Reshaping a minibinder for a YceI-like protein

A tryptophan sits on a strand of the target, with an isoleucine, two prolines and a phenylalanine nearby, in a site otherwise rich in arginines and glutamates. The target is a lipid/polyisoprenoid-binding YceI-like domain-containing protein from Amycolatopsis, and a 63-residue minibinder meets it with two helices. Every structure and binding effect described here is computed, not measured.

The target sequence: MPAETRFLPAAGDLALADPSSMDIDGRYTVRPGRCVTELTTRLFGIRWPHARLTVDHAVFTVSAEGATLAVELATASLRTPFPLPAKVVTGQGGLCAGESPSLGFTSDEVRIQDGVHITGRVAIGDSARDLVLDGELRHPERGHVILWLRGTLPPPRRPLRTGNPIVRLLARRPIRVEFAAEFVR

The starting binder: MVTLEQLLRAKDLEWEVFERLNESGDDLSKALAVVKRLQKADDNGDAVAMDKAIKEAEKYLNN

Computed backbone of the complex, before any changes:
């Protein structure tokens, strides 16, 4: 049977078929040291880093029923190069102003079409906020997936009560979220 | 396109530039220019520009 048409280069068909569509099913966990989560605010044409948080645990799954993403970040690992931006993240009405030692993201829907679009929720203490992440999925090799995602959280509904005008200005800006990580199965 | 290795390196370098600026009062204009080049290469997904921006940031941090 071979040669005649389907000879093909079976290799050629495999090369034309997106390997990621053939090989990406599975349960992936984040590879230590191959991830970053960063919160920024854009001001004066620059993204100013407010916080980095360590990923405690993250799982990405792909199956016939669809895909899911769950990420747990350690709030105690929060680092910032500037003390003022930390108040935007940790102040009253901010992301980490609660009792919880961690932030959790759980996807509601993952769509992989020309890119990745994920809708989900960030759990902050007893409350949750919607978050939409957009970006890309890369498949550099079998058993490895890279997610490179960006999103935005709206500013807090109540402004921070502070006498510092710089903190007040920053607290009214949307918080941009960037999550980039290599996952392995 | 920009690789994960380039992104992770660029973000570490941006962080170091901001820390040095915050601690020592570095030349603000030069520090922000270094950061802007890294961020622009990231925004454009331009791996060649990113490699160049990383090398410039490394040189800047070495003084």
């Amino acid at each position: 049977m071979p040669a005649e048409t389907r000879f093909l280069p079976a290799a050629g068909d495999l090369a034309l078929a997106d390997p990621s569509s053939m090989d990406i099913d599975g349960r992936y966990t984040v590879r230590p040291g191959r991830c970053v989560t960063e919160l920024t605010t854009r001001l004066f044409g620059i993204r100013w880093p407010h916080a980095r948080l360590t990923v405690d645990h993250a799982v990405f799954t792909v199956s016939a029923e669809g895909a899911t993403l769950a990420v747990e970040l350690a709030t105690a690992s929060l680092r910032t190069p500037f003390p003022l931006p930390a108040k935007v993240v940790t102040g009253q009405g901010g992301l980490c102003a609660g009792e919880s030692p961690s932030l959790g993201f759980t996807s509601d829907e993952v769509r992989i079409q020309d890119g990745v679009h994920i809708t989900g929720r960030v759990a902050i203490g007893d409350s949750a906020r919607d978050l939409v992440l957009d970006g890309e999925l890369r498949h550099p090799e079998r058993g490895h997936v890279i997610l490179w995602l960006r999103g935005t959280l709206p500013p807090p509904r109540r402004p921070l009560r502070t006498g510092n005008p710089i903190v007040r200005l920053l607290a009214r800006r949307p918080i941009r979220v960037e999550f980039a990580a290599e996952f392995v199965r | 396109m920009v690789t994960l290795e380039q992104l992770l390196r660029a973000k570490d370098l941006e962080w170091e530039v901001f820390e040095r600026l915050n601690e020592s009062g570095d030349d603000l204009s030069k520090a922000l220019a270094v950061v802007k080049r890294l961020q622009k290469a990231d925004d454009n997904g331009d791996a060649v520009a990113m490699d160049k921006a990383i090398k410039e940031a490394e040189k800047y941090l070495n003084n």

Each mutant is made from the running best and compared with it, beginning with the starting binder.

What happens to binding when the binder's lysine 11 changes to asparagine and asparagine 22 to aspartate? Predicted binding suffers. On the first helix, Lys11 forms salt bridges with the target's Glu38 and Glu178, which Asn11 trades for hydrogen bonds to Glu38 and Arg52. Asp22 loses a hydrogen bond to the backbone of target Pro81. Either loss could be responsible.

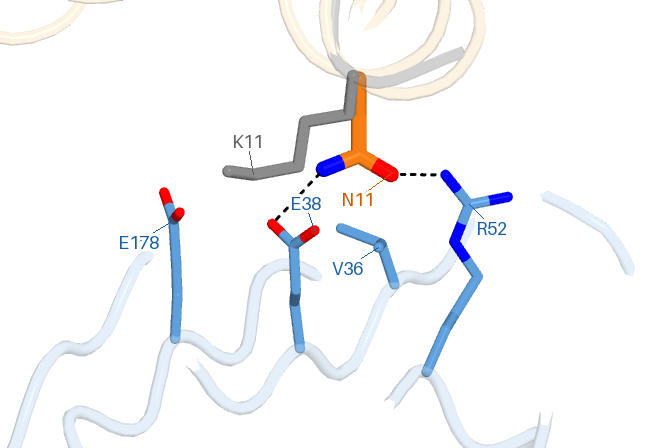
Lysine 11 to asparagine, with the old side chain gray, the new one orange, and target Val36, Glu38, Arg52 and Glu178 blue. In every panel, a dashed line is a polar contact in that particular model; some don't hold up in repeat predictions, and the text doesn't count them.

Does the binder attach better after changing valine 2 to isoleucine and leucine 7 to phenylalanine? No, it is predicted to attach about as before. Ile2, in the opening loop, keeps valine's contacts with target Arg138 and Trp148. Phe7 reaches beyond Trp148 to the target's Val36, Glu178 and Ala180, while binder Leu4 loses touch with Ala180.

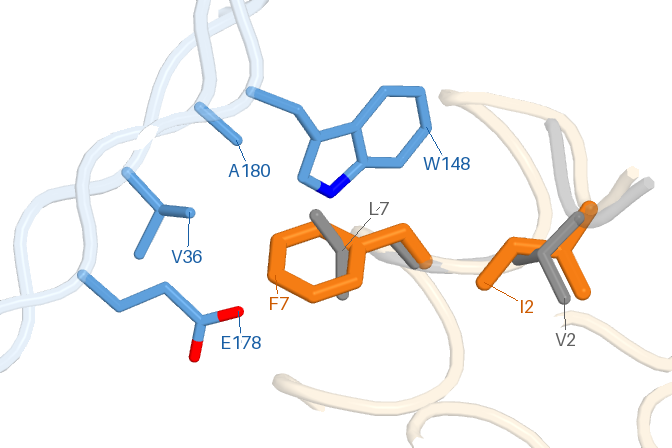
Leucine 7 to phenylalanine and valine 2 to isoleucine, with target Val36, Trp148, Glu178 and Ala180.

Is lysine 11 to glutamine expected to enhance or reduce affinity? It is expected to reduce it. Gln11 rests against target Val36 and hydrogen bonds to Glu178, but both salt bridges are gone. A neutral amide seems to offer too little in exchange.

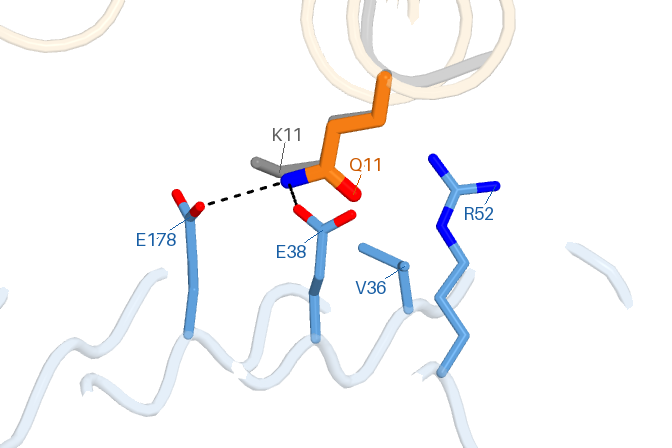
Lysine 11 to glutamine, with target Val36, Glu38, Arg52 and Glu178.

Lysine 11 to glutamate: keep or toss? Toss, as modelled binding worsens. The backbone hydrogen bond to target Arg52 survives, but a negative charge now sits beside Glu38 and Glu178, probably turning attraction into repulsion.

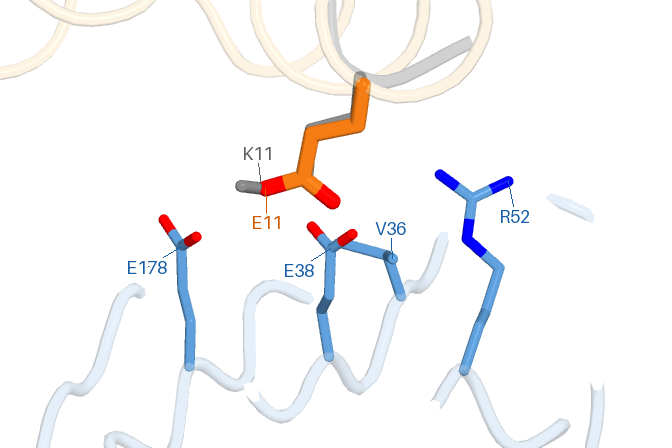
Lysine 11 to glutamate, with target Val36, Glu38, Arg52 and Glu178.

Consider aspartate 42 to valine, on the second helix. Does it raise, lower or preserve binding? It preserves predicted binding. Asp42 pairs with target Arg47 and Arg150 but lies near the like-charged Glu178. Val42 instead leans on target Trp148 and makes a backbone hydrogen bond to Arg150, so gains and losses may cancel.

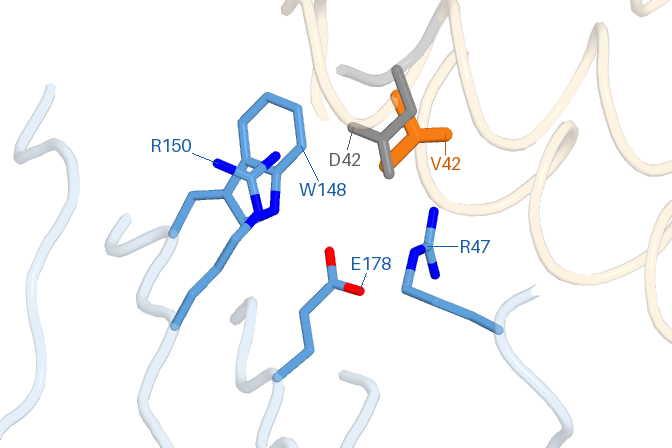
Aspartate 42 to valine, with target Arg47, Trp148, Arg150 and Glu178.

Could leucine 7 to phenylalanine alone give a tighter hold? No, the computed hold stays similar. The ring again adds contacts with target Val36, Glu178 and Ala180, and binder Leu4 again gives up Ala180. Touching more residues does not necessarily make a better interface.

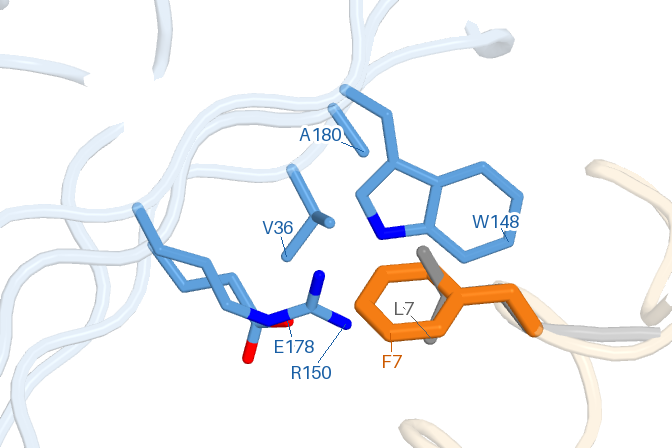
Leucine 7 to phenylalanine, with target Val36, Trp148, Glu178 and Ala180.

What is the effect of aspartate 12 to glutamate together with aspartate 42 to threonine? Predicted binding improves, and this mutant becomes the running best. Glu12 loses the salt bridge to target Arg52. Thr42 gives up its own salt bridges, removes a negative charge near target Glu178 and settles against Trp148. Valine made a similar trade without benefit, so the contacts do not fully explain the gain, and neither change can claim it alone.

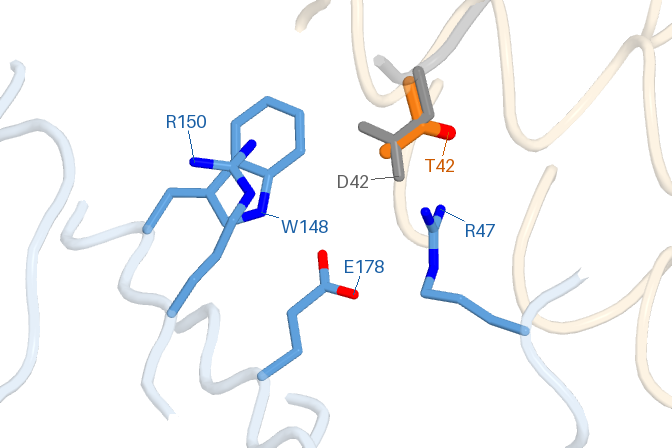
Aspartate 42 to threonine, with target Arg47, Trp148, Arg150 and Glu178.

After leucine 8 to tyrosine and lysine 11 to arginine, does the binder attach better? No, it is predicted to attach less well. Tyr8 adds hydrogen bonds to the backbone of target Arg34 and Cys35, and Arg11 keeps both salt bridges. Binder Glu5 ends up near the target's negative Glu182, which may cost something, but the cause is unclear.

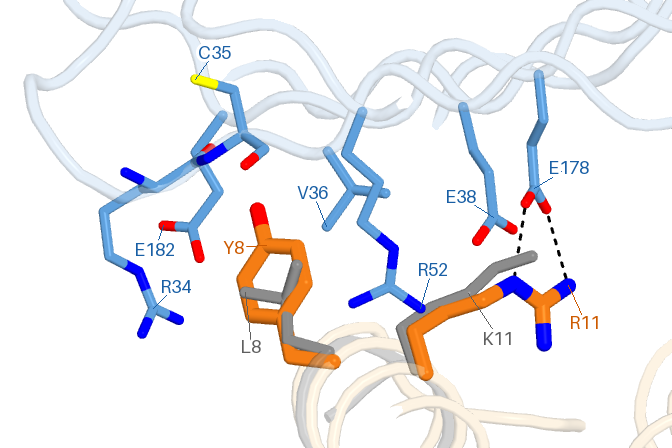
Leucine 8 to tyrosine and lysine 11 to arginine, with target Arg34, Cys35, Glu38 and Glu178.

Should lysine 11 to tyrosine enhance or reduce affinity? It is expected to do neither. The salt bridges disappear, but the ring lies against target Val36, Glu38, Arg52 and Glu178, and the tyrosine hydrogen bonds to Glu178. It also removes a positive charge near target Arg47. This broader fit may compensate in a way the smaller amides cannot. Lys11 stays.

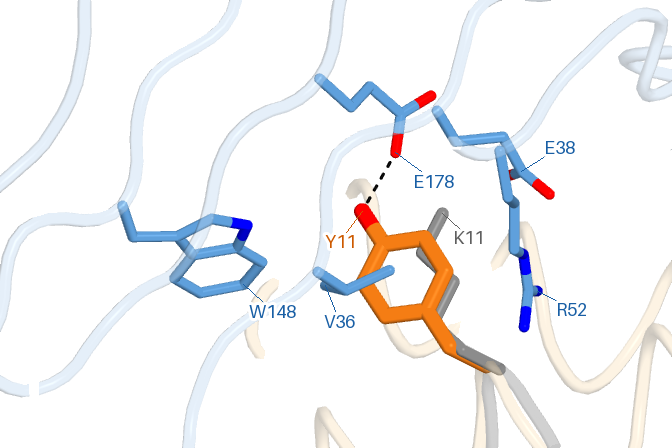
Lysine 11 to tyrosine, with target Val36, Glu38, Arg52 and Glu178.

Glutamate 19 to tryptophan: keep or toss? Keep, since modelled binding improves, making this the running best. Glu19, on the first helix, only grazes target Pro81, whereas Trp19 covers both Thr80 and Pro81. Binder Trp15 also gains contact with target Pro49. Aromatic rings stack well on prolines, which plausibly explains the benefit.

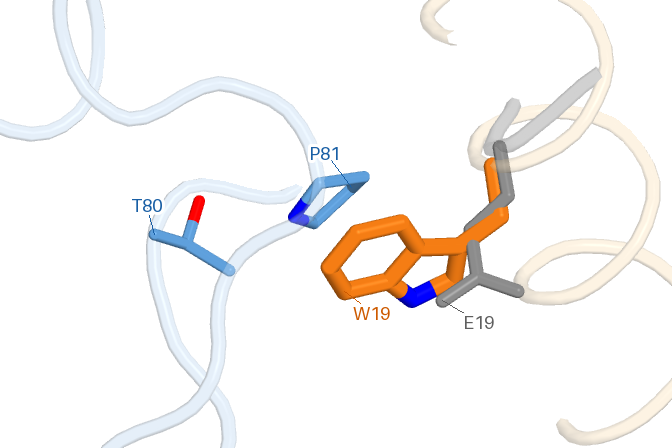
Glutamate 19 to tryptophan, with target Thr80 and Pro81.

Take asparagine 22 to glutamine with lysine 36 to glutamate. Does binding rise, fall or hold? In the prediction, it holds. Gln22 stays against target Phe82 but loses the hydrogen bond to Pro81's backbone. On the second helix, binder Lys36 hardly reaches the target, while Glu36 meets its Ile46, perhaps offsetting that loss.

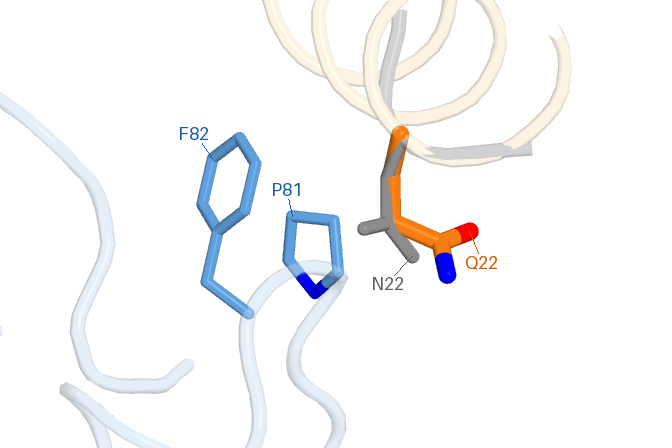
Asparagine 22 to glutamine, with target Pro81 and Phe82.

Could methionine 1 to leucine and phenylalanine 18 to tryptophan tighten the hold? Yes, the computed hold is tighter, and both join the running best. Leu1 touches target Arg138 as methionine does. Trp18 retains the target's Trp48, Pro49, Pro81 and Phe82 and adds Ile46, while binder Trp15 gains a hydrogen bond to target Glu38 and contact with Ala51. Fuller coverage of this nonpolar patch is a reasonable explanation, though the two changes are not tested separately.

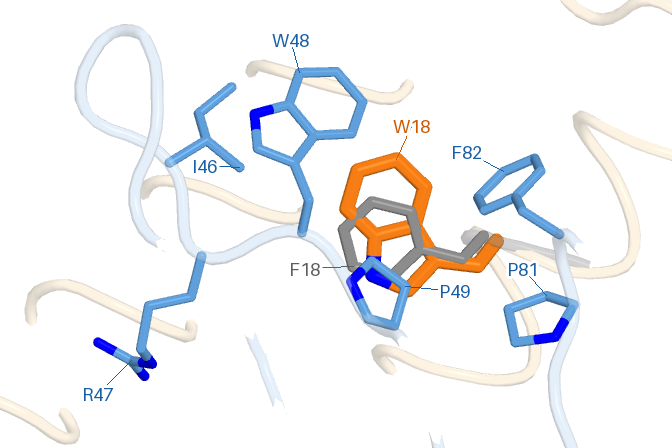
Phenylalanine 18 to tryptophan, with target Ile46, Trp48, Pro49, Pro81 and Phe82.

How do glutamate 5 to glutamine and glutamate 12 to arginine affect binding? Predicted binding is essentially unaltered. Gln5 loses the salt bridge and packing with target Arg34, and position 12 only brushes target Arg52 with either charge. The Arg34 salt bridge appears dispensable in this pairing.

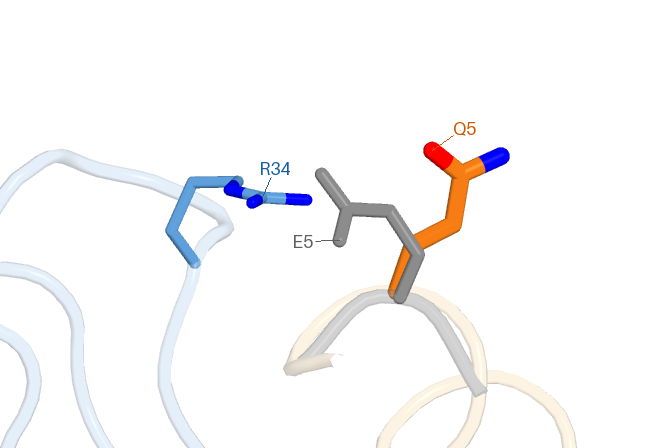
Glutamate 5 to glutamine, with target Arg34.

With leucine 1 to tyrosine and leucine 4 to tyrosine, does the binder attach better? No, modelled attachment is much the same. Tyr1 stays on target Arg138, and Tyr4 hydrogen bonds to the backbone of the target's Arg34, Ala180, Ala181 and Glu182. Binder Val2, Glu5 and Leu8 all lose some packing, however, which may cancel the advantage.

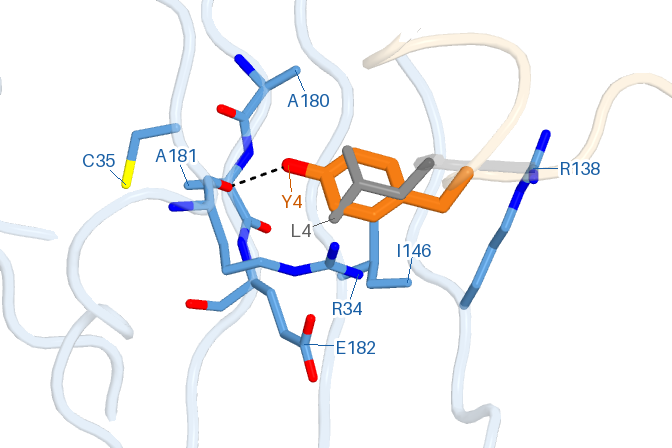
Leucine 4 to tyrosine, with target Arg34, Ile146, Ala180, Ala181 and Glu182.

Is valine 2 to phenylalanine likely to enhance affinity or reduce it? Neither is expected. Phe2 keeps the backbone hydrogen bond to target Arg138 and the contact with Trp148. A backbone bond needs no particular side chain, and the larger ring finds no new partner.

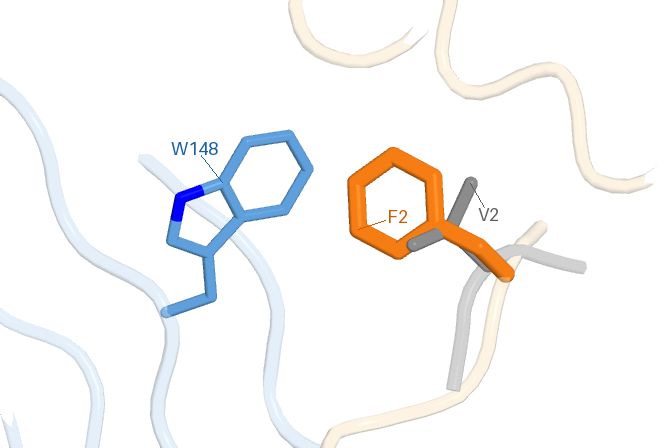
Valine 2 to phenylalanine, with target Trp148.

Leucine 4 to lysine plus tryptophan 15 to methionine: keep or toss? Toss, because predicted binding is far worse. Lys4 gains a salt bridge to target Glu182 but leaves Arg34. Met15 holds only the target's Arg52 and Pro81, losing Pro49, Ala51, Arg79, Thr80 and the hydrogen bond to Glu38. Removing the broad ring is a likely cause, although Lys4 may share the blame.

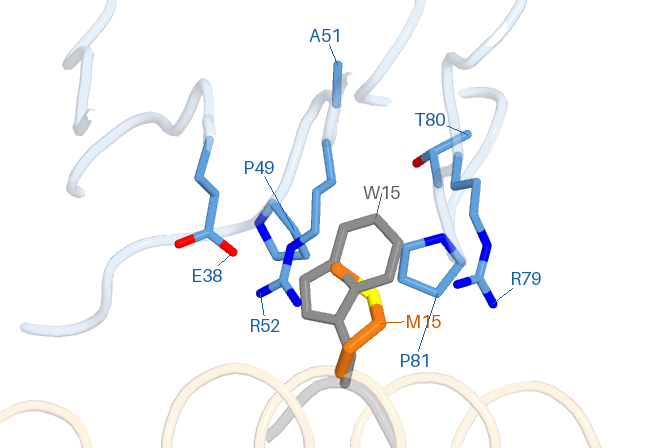
Tryptophan 15 to methionine, with target Glu38, Pro49, Ala51, Arg52, Arg79, Thr80 and Pro81.

Consider leucine 7 to alanine with aspartate 43 to glutamate. Is binding raised, lowered or preserved? Computed binding is lowered sharply. Yet Ala7 still touches target Trp148, and Glu43 keeps the salt bridges to target Arg42 and Arg47. Binder Glu5 and Lys11 lose some packing, but the contacts do not explain so large a drop. Alanine may leave a gap, or the longer acid may fit awkwardly.

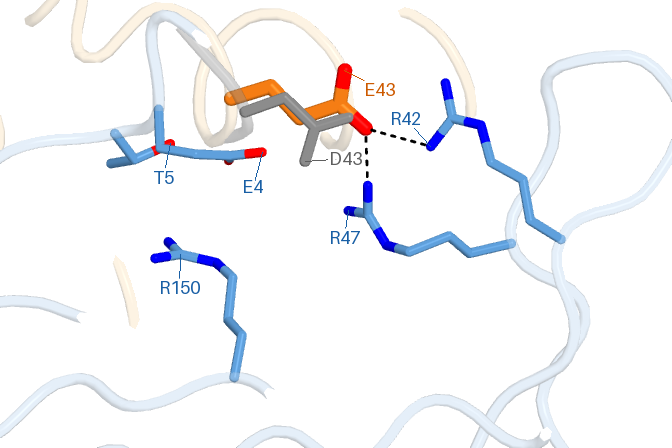
Aspartate 43 to glutamate, with target Arg42, Arg47 and Arg150.

Could leucine 8 to alanine and tryptophan 18 to histidine give a tighter hold? No, the predicted hold is far looser. Leu8 lies against target Arg34, Cys35 and Val36, whereas Ala8 makes no lasting contact. His18 loses target Ile46 and offers the nonpolar patch a smaller, more polar ring. Both changes shed hydrophobic surface, and either could drive the decline.

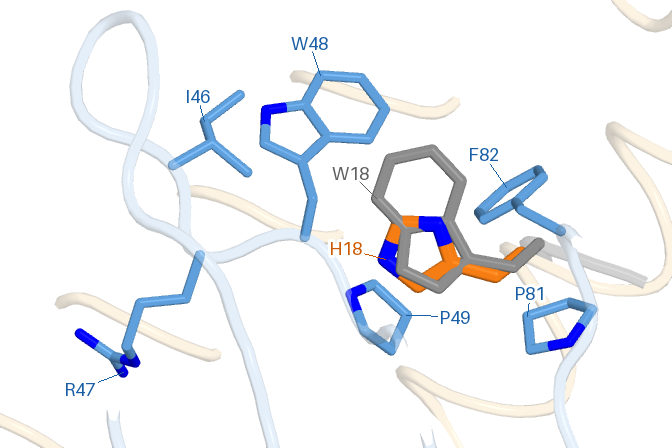
Tryptophan 18 to histidine, with target Ile46, Trp48, Pro49, Pro81 and Phe82.

The best design overall carries methionine 1 to leucine, aspartate 12 to glutamate, phenylalanine 18 to tryptophan, glutamate 19 to tryptophan and aspartate 42 to threonine. It is predicted to bind far better than the start, with a confidently modelled interface.

Its sequence: LVTLEQLLRAKELEWEVWWRLNESGDDLSKALAVVKRLQKATDNGDAVAMDKAIKEAEKYLNN

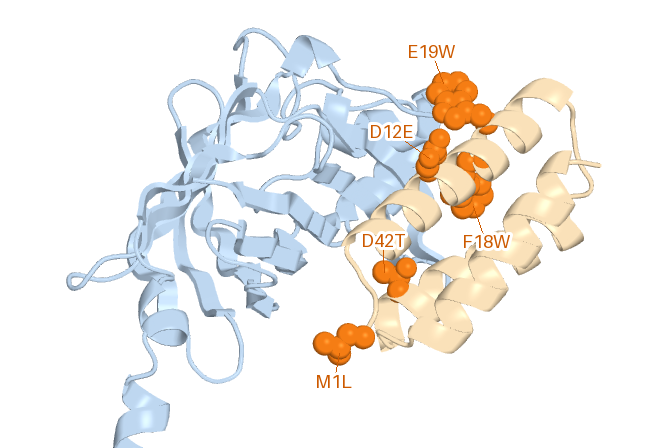
The final complex, with the target pale blue, the binder pale orange and side chains that differ from the start as orange spheres.

For this target, the predictions favor large aromatics along the binder's first helix. Tryptophans at 15, 18 and 19 cover the target's Trp48 and Pro49 and the loop around Pro81, though only Trp19's benefit is shown in isolation. Position 11 suits a lysine that bridges target Glu38 and Glu178, or a tyrosine that lies across them. Leucines at 4, 7 and 8 serve the surface around target Arg34, Val36, Ile146 and Trp148, and mutants with rings there bring no gain. On the second helix, the favored design sets Thr42 against target Trp148 and pairs Asp43 with target Arg42 and Arg47.

The predictions argue against an acid or a small amide at binder position 11. They also counsel against shrinking positions 7, 8, 15 and 18, since each of the steepest losses includes such a change, always as part of a pair. Despite all the charges at this site, extra salt bridges and hydrogen bonds are no guarantee of better predicted binding.